# Designing a nanobody against citrate lyase ACP

The target was citrate lyase ACP from Peptoniphilus grossensis.

Target sequence: MTIKDVKKGDIHIQIESENENTTVELTSPSKLQFGEQIENLIKETVKKCTDKNYNIIAIDNGAYDYIIKSRVEYAVFEHEGISDIDWRSLL

Starting nanobody, numbered sequentially rather than by an antibody scheme: EVQLVESGGGLVQPGGSLRLSCAASGRTDDIPLMAWFRQAPGQEREFVAGIFWHPGKTLYADSVRGRFTNSRDNSKNTLYLQMNSLRAEDTAVYYCAAATSFRSGKLLRAEMYDYWGQGTLVTVSS

In silico complex, binder last:
């Protein structure tokens, strides 16, 4: 997957594998100017979402920060899943 | 600084339909997740349906899957819940809720949600 496969203003987040620390492999047209900021936002969002750490591939096509946060949150949700058991097991 | 206002509750016969609305106002840019919860008398609030605002992905409790549909109007920051094939067990006060952050494994938990509406009563009775 390359930048042209990602809609303008969006970012693709792929969770590869669990690791000791979260890493980000970033592809972005803005990597030189904003790469560190994008990588840090991804890492901070993962930390807020979960206790786990992941190797992450990120392919950015000019996403705003709120989109980056949202795509990371959604990727974590899809990867870790949700179970109907959560409310059935609250007793 | 987010305000949620539910509307559309009322009395309906079993098998009937009702549409709830939740208008969100204020600083909504940081709201990735909204949900409907309901509370029947003597029960705790239970998750009904949710939406990740970006990309617009909807989720449903098993008890309502196939009968209820979330939808949204981005231009009005409004979440809708279309409730079809209503049953007496759907009687409850329905609450709209919004979360400013997501925590894995907590989506169904009321404590993850920072903002709540006042509730709208839905009564399903003959």
């Amino acid at each position: 997957m390359t930048i042209k496969d990602v809609k303008k203003g969006d970012i693709h987040i792929q969770i590869e594998s669990e690791n000791e620390n979260t890493t980000v492999e970033l592809t972005s047209p803005s990597k030189l100017q904003f790469g560190e900021q994008i990588e840090n936002l991804i890492k901070e969002t993962v930390k807020k979402c979960t206790d786990k750490n992941y190797n992450i591939i990120a392919i950015d096509n000019g996403a705003y920060d709120y989109i980056i946060k949202s795509r990371v949150e959604y990727a974590v949700f899809e990867h870790e899943g949700i179970s109907d058991i959560d409310w059935r097991s609250l007793l | 600084e987010v305000q949620l206002v539910e509307s559309g509750g009322g009395l309906v016969q079993p098998g009937g339909s009702l549409r709830l609305s939740c208008a969100a106002s204020g600083r909504t840019d940081d709201i990735p997740l909204m949900a409907w919860f309901r509370q029947a008398p003597g029960q705790e609030r239970e998750f009904v349906a949710g939406i990740f605002w970006h990309p617009g992905k909807t989720l449903y409790a098993d008890s309502v899957r196939g009968r209820f549909t979330n939808s949204r109007d981005n231009s009005k920051n409004t979440l809708y819940l279309q409730m079809n094939s209503l049953r007496a067990e759907d009687t409850a006060v329905y609450y709209c809720a919004a979360a400013t952050s997501f925590r894995s494994g907590k989506l169904l938990r009321a404590e993850m949600y920072d903002y709540w509406g006042q509730g709208t009563l839905v009564t399903v009775s003959s």

Nothing here was measured experimentally; all structures and binding effects were computational predictions.

## CDR2 and CDR1 against the target helix

The first mutant carried F52T, in CDR2, where the binder's Phe52 had rested against the target's Tyr74 and Phe77. The change hurt predicted binding relative to the starting design, which remained the template, the best design so far. Thr52 could not be placed reliably, but a small, polar threonine probably could not cover two aromatic side chains as phenylalanine had.

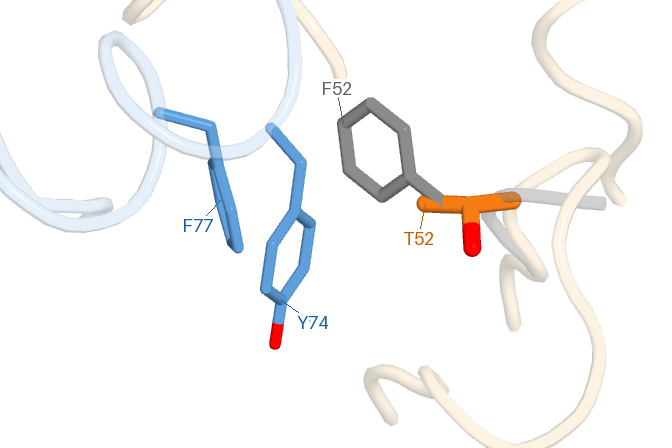
F52T laid onto the template's pose, with the old side chain in gray, the new one in orange and the target's Tyr74 and Phe77 in blue. In every panel, a dashed line is a polar contact in that particular model; the description keeps to bonds found in a majority of the models.

P32F replaced a CDR1 proline that lay against the target's Glu73. Predicted affinity stayed about the same, and the change was not kept. Phe32 still touched Glu73, but the pose shifted: the binder's Phe102 and Leu108 reached the target's Val76 and Leu90, respectively, while the backbone of its His54 lost a hydrogen bond to the target's Ser70. These gains and losses may have cancelled.

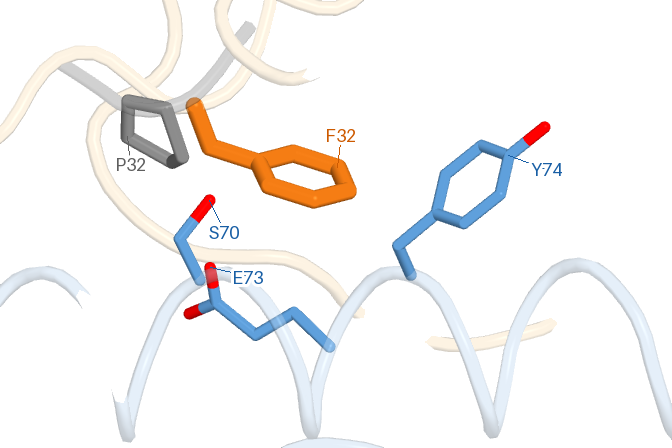
P32F beside the target's Ser70, Glu73 and Tyr74.

## Along the CDR3 loop

G105E put an acidic side chain at the binder's Gly105, which had no lasting contact with the target. Compared with the template, it produced looser predicted binding. No dependable pose emerged, so the contacts did not explain the loss.

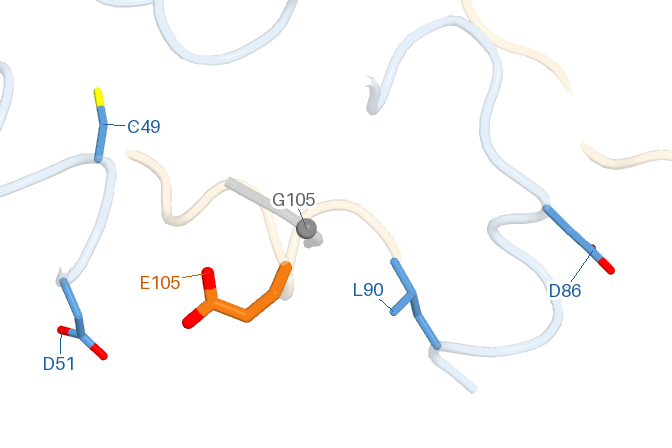
G105E with the target's Cys49, Asp51, Asp86 and Leu90.

Next came F102K, at a binder phenylalanine nestled among the target's Cys49, Glu73 and Phe77. It hurt modelled binding. The lysine's position was uncertain. Although it could in principle have paired with Glu73, a flexible, charged chain was probably a poor substitute for a broad, nonpolar ring.

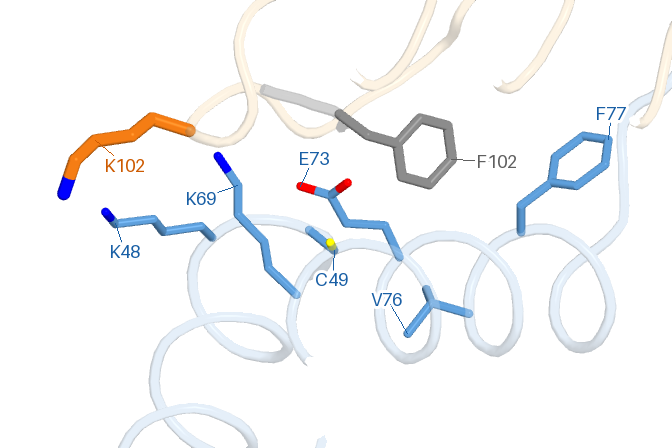
F102K laid onto the template's pose, among target residues including Cys49, Glu73, Val76 and Phe77.

R103H changed a binder arginine that formed a salt bridge with the target's Asp51, hydrogen-bonded to the backbone of its Lys48 and lay along its Cys49 and Thr50. Predicted affinity went down. The new contacts could not be established, but histidine is shorter and mostly uncharged at neutral pH, so it likely lacked both the reach and the charge for this site.

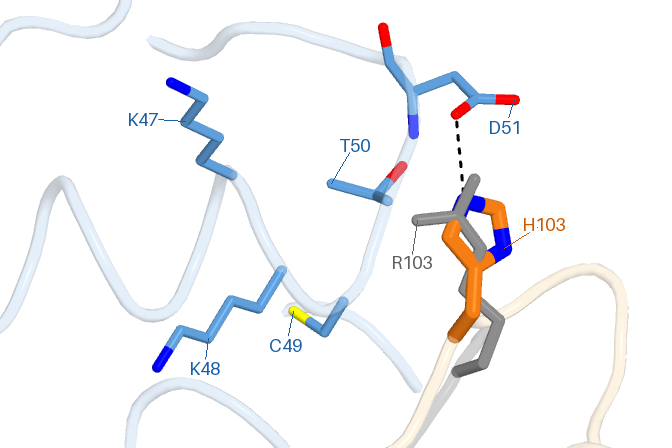
R103H beside the target's stretch from Lys47 to Asp51.

G105K placed a positive charge at the binder's Gly105, which had no regular partner on the target. Relative to the template, it gave looser computed binding. The pose was again unreliable. Since both charges had now fared poorly here, simple repulsion seemed an unlikely explanation.

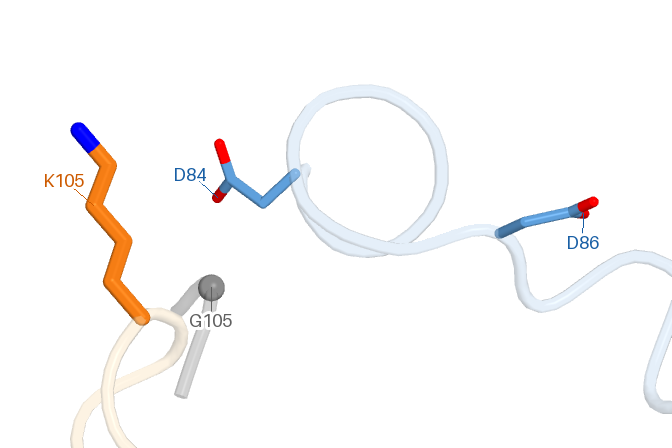
G105K with the target's Asp84 and Asp86.

A110S added a hydroxyl to the binder's Ala110, another CDR3 residue without a consistent target contact. It made little difference to predicted binding, and alanine was retained. Ser110 did not engage the target either, suggesting that this small change lay too far from the interface to matter.

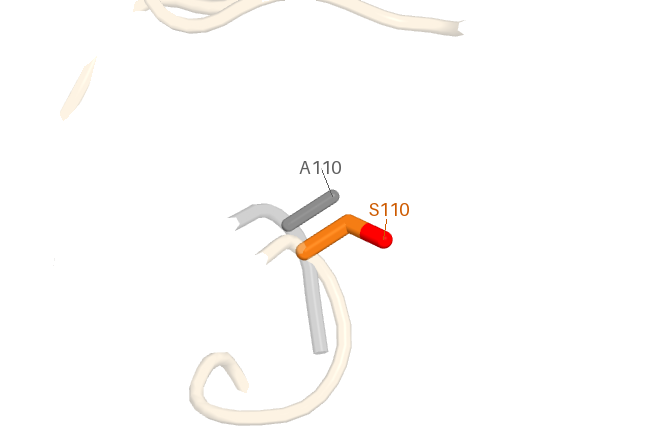
A110S, with no target residue near enough to be drawn.

G105N introduced a neutral amide at Gly105, where the binder had no steady hold on the target. Predicted affinity fell, and no trustworthy pose was found. With acidic, basic and neutral replacements all disfavored, the loop plausibly needed glycine itself, which fits tight spaces and allows backbone angles that most residues resist.

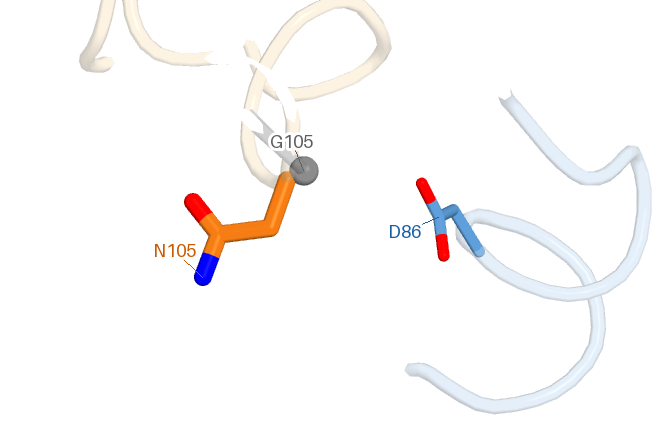
G105N laid onto the template's pose, with the target's Asp86.

S104W enlarged a binder serine that hydrogen-bonded to the target's Glu80 and shared a backbone-to-backbone hydrogen bond with its Cys49. It produced looser modelled binding than the template, which was still the starting design. Trp104 had no well-defined placement; its bulky indole may have been unable to fit where a small hydroxyl had met Glu80.

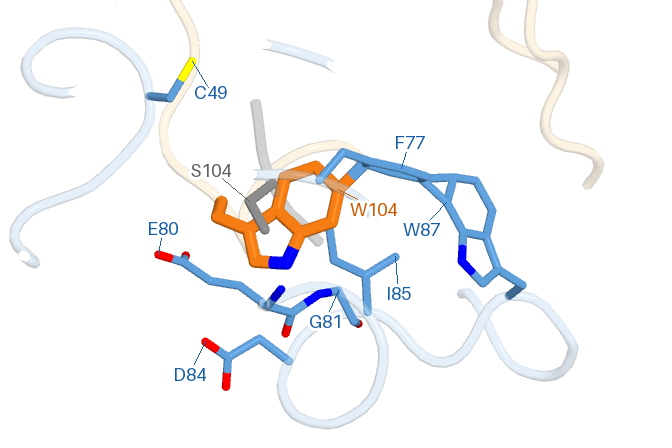
S104W among target residues including Cys49, Phe77, Glu80 and Trp87.

## CDR2 beside the target's Tyr74

P55E exchanged a CDR2 proline, which leaned on the target's Tyr74, for glutamate. It helped predicted binding greatly, and this mutant became the template. Glu55 kept the Tyr74 contact, formed a salt bridge with the target's Arg71, and both touched and hydrogen-bonded to its Ser70. Elsewhere, the binder's Asp29 met the target's Tyr66, while the binder's His54 lost its backbone hydrogen bond to Ser70. The gain likely came from giving a basic side chain and a hydroxyl a complementary partner without giving up the existing packing.

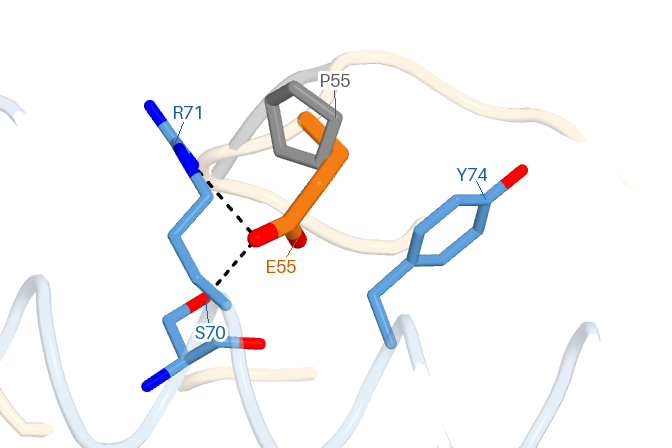
P55E with the target's Ser70, Arg71 and Tyr74.

## CDR3 around the target's Cys49

F102Q altered the binder's Phe102, which in this template contacted the target's Cys49, Glu73, Val76 and Phe77. Predicted affinity dropped sharply. Gln102 could not be located with confidence. Because neutral glutamine had lost ground just as lysine had, the missing hydrophobic ring seemed the likeliest shared cause.

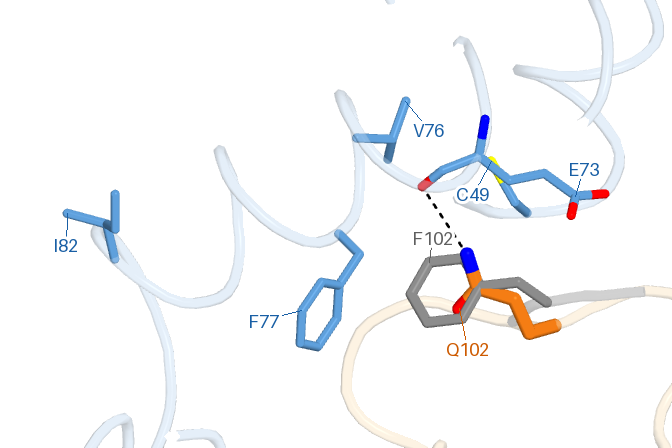
F102Q with the target's Cys49, Glu73, Val76, Phe77 and Ile82.

S104D put a carboxylate at the binder's Ser104, the hydrogen-bond partner of the target's Glu80 and Cys49. Compared with the template, it produced much looser predicted binding. Asp104 sat close to the similarly charged Glu80, the pose moved, and the binder's Phe102 lost contact with Cys49. Trading a hydrogen-bond donor for a repelling charge probably displaced the loop.

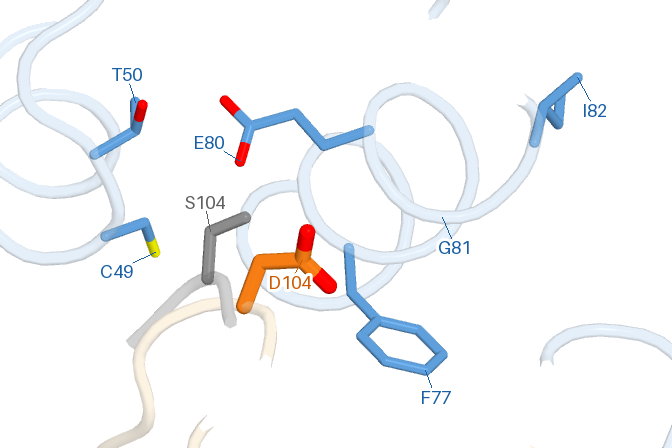
S104D near target residues including Cys49, Phe77 and Glu80.

## CDR1 and CDR2 at the target's aromatic side chains

D30W changed the binder's Asp30, in CDR1, which only grazed the target's Tyr66 and Lys69. It helped computed binding and joined P55E in the template. Trp30 lay against the target's Asp65, Tyr66 and Lys69. Its broad indole presumably covered surface that the short aspartate could hardly reach, and such a ring suits both a tyrosine and the hydrocarbon portion of a lysine.

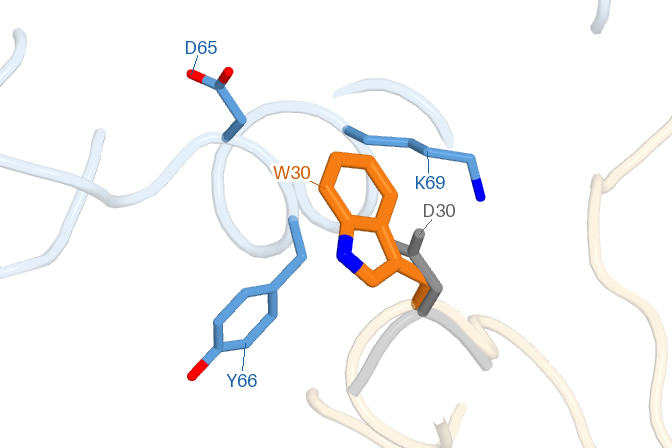
D30W beside the target's Asp65, Tyr66 and Lys69.

F52M substituted methionine for the binder's Phe52, which contacted the target's Tyr74 and Phe77. Predicted affinity went down steeply, and the mutant's pose remained unresolved. Unlike threonine, methionine is large and hydrophobic, so the two results together suggested that this site preferred a flat, rigid aromatic ring.

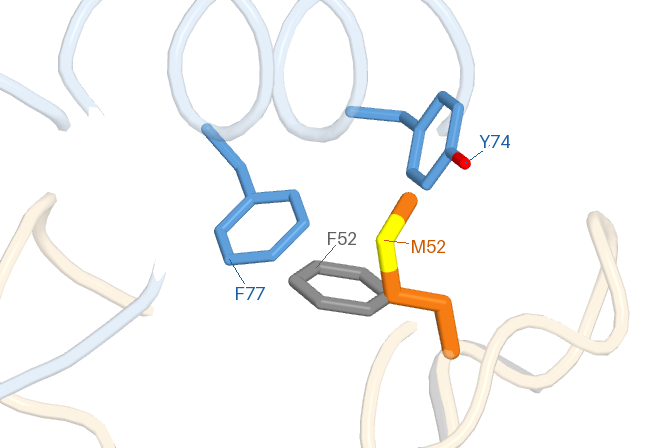
F52M laid onto the template's pose, with the target's Tyr74 and Phe77.

## The loops over the target's Glu73 and Phe77

S101K lengthened the binder's Ser101, a CDR3 residue that just brushed the target's Lys69 and Glu73. Against the template, it gave far looser modelled binding. Lys101 found no stable partner and the pose shifted. The binder's Leu108 reached the target's Leu91, but the backbone of the binder's Phe102 lost a hydrogen bond to Glu73 that was present in this template. A long, positive side chain near Lys69 may have pushed the loop out of position.

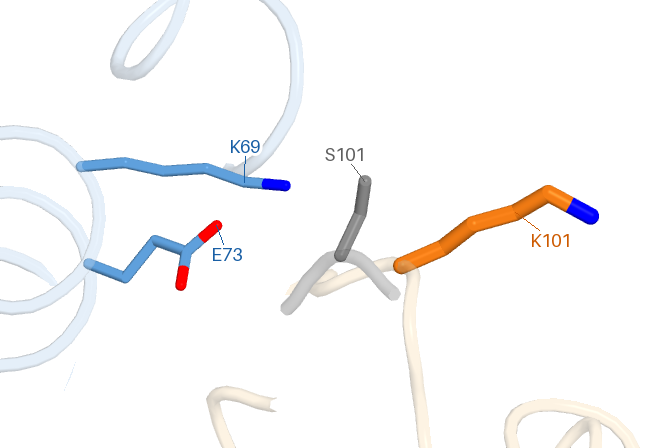
S101K with the target's Lys69 and Glu73.

F102Q was then tried on the template containing Trp30, where the binder's Phe102 touched the target's Cys49, Glu73 and Phe77 and hydrogen-bonded to Glu73 through its backbone. It again hurt predicted binding severely. Gln102 kept only the Phe77 contact, and the binder's Pro32 and Leu59 parted from Glu73 and Phe77, respectively. The binder's Arg103 gained contacts with the target's Lys47 backbone and Lys48, and its Ser104 met Phe77, but these apparently could not make up for the lost ring.

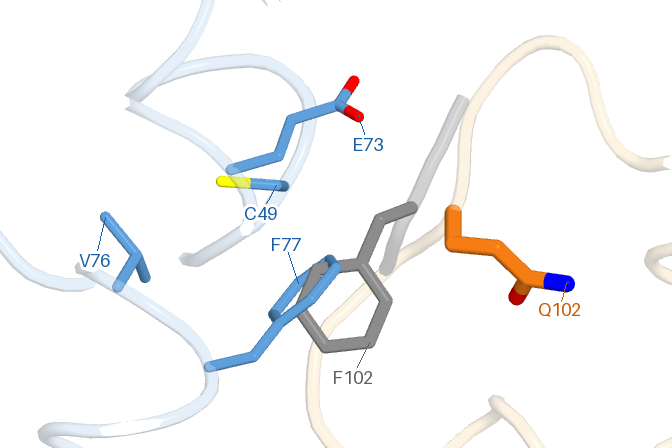
F102Q among the target's Cys49, Glu73, Val76 and Phe77.

L107P replaced a CDR3 leucine that rested on the target's Phe77. Predicted affinity fell by a wide margin. Pro107 still touched Phe77, and the binder's Glu55 gained packing against the target's Ser70, but the backbone hydrogen bond from the binder's Phe102 to the target's Glu73 disappeared. Proline's restricted backbone may have distorted the loop, with effects several residues away.

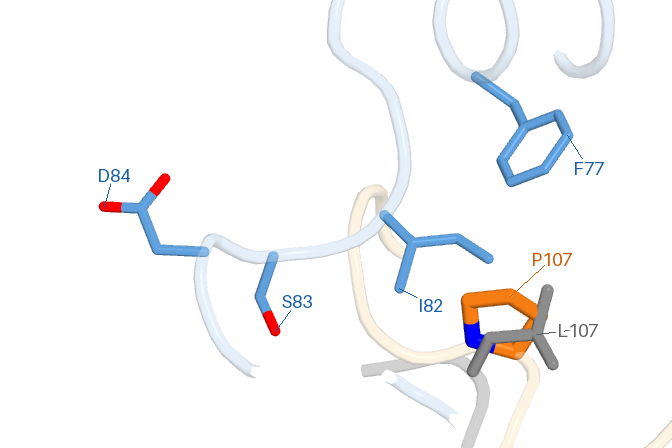
L107P with the target's Phe77, Ile82, Ser83 and Asp84.

P32F was made on the D30W/P55E template, in which the binder's Pro32 still lay against the target's Glu73. Compared with that template, it produced tighter predicted binding and was kept. Phe32 now touched the target's Tyr74 as well as Glu73, and the binder's Phe102 gained contact with the target's Val76. The same change had been neutral in the starting design. Trp30, Glu55 or both may have positioned the loops so that the ring could reach Tyr74, though no mutant separated their roles.

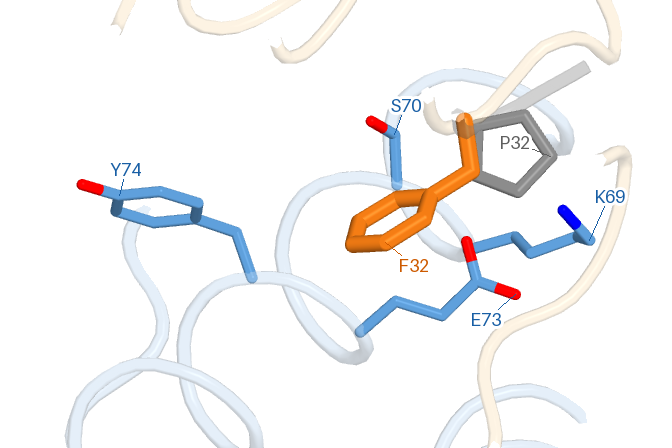
P32F with the target's Lys69, Ser70, Glu73 and Tyr74.

## The interface as a whole

The best design was D30W/P32F/P55E. Its interface was modelled with confidence, and its predicted binding was far better than that of the starting nanobody.

Final sequence: EVQLVESGGGLVQPGGSLRLSCAASGRTDWIFLMAWFRQAPGQEREFVAGIFWHEGKTLYADSVRGRFTNSRDNSKNTLYLQMNSLRAEDTAVYYCAAATSFRSGKLLRAEMYDYWGQGTLVTVSS

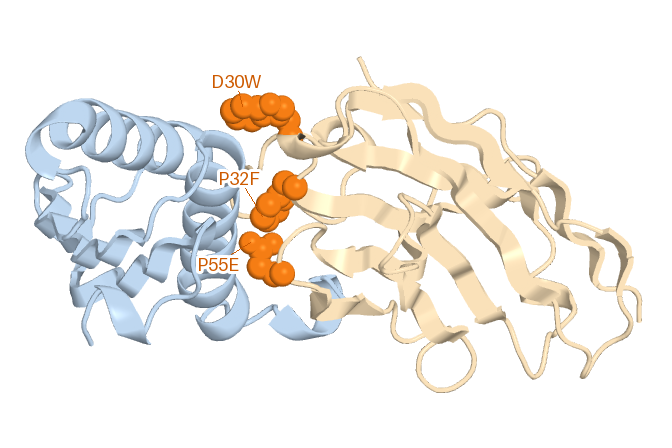
The final complex, with the target in pale blue, the binder in pale orange and the side chains of D30W/P32F/P55E as orange spheres.

The predictions favored a binder that laid aromatic side chains along the target's helical surface from Asp65 to Phe77. On the binder, Trp30 covered the region around the target's Tyr66, Phe52 met its Tyr74 and Phe77, and Phe102 sat between its Cys49 and the helix. A phenylalanine at binder position 32 helped once Trp30 and Glu55 were present.

Around those rings, the predictions favored matched polar groups: an acid at binder position 55 for the target's Ser70 and Arg71, arginine at 103 for its Asp51 and Lys48 backbone, and a small hydrogen-bond donor at 104 for its Glu80. They also favored keeping the binder's Ser101, Gly105 and Leu107, probably to preserve the shape of CDR3.

The changes to avoid, by these predictions, were removing the rings at binder positions 52 and 102, shortening Arg103 to histidine, and placing lysine at 101, bulk or negative charge at 104, proline at 107, or any of the tested side chains at 105.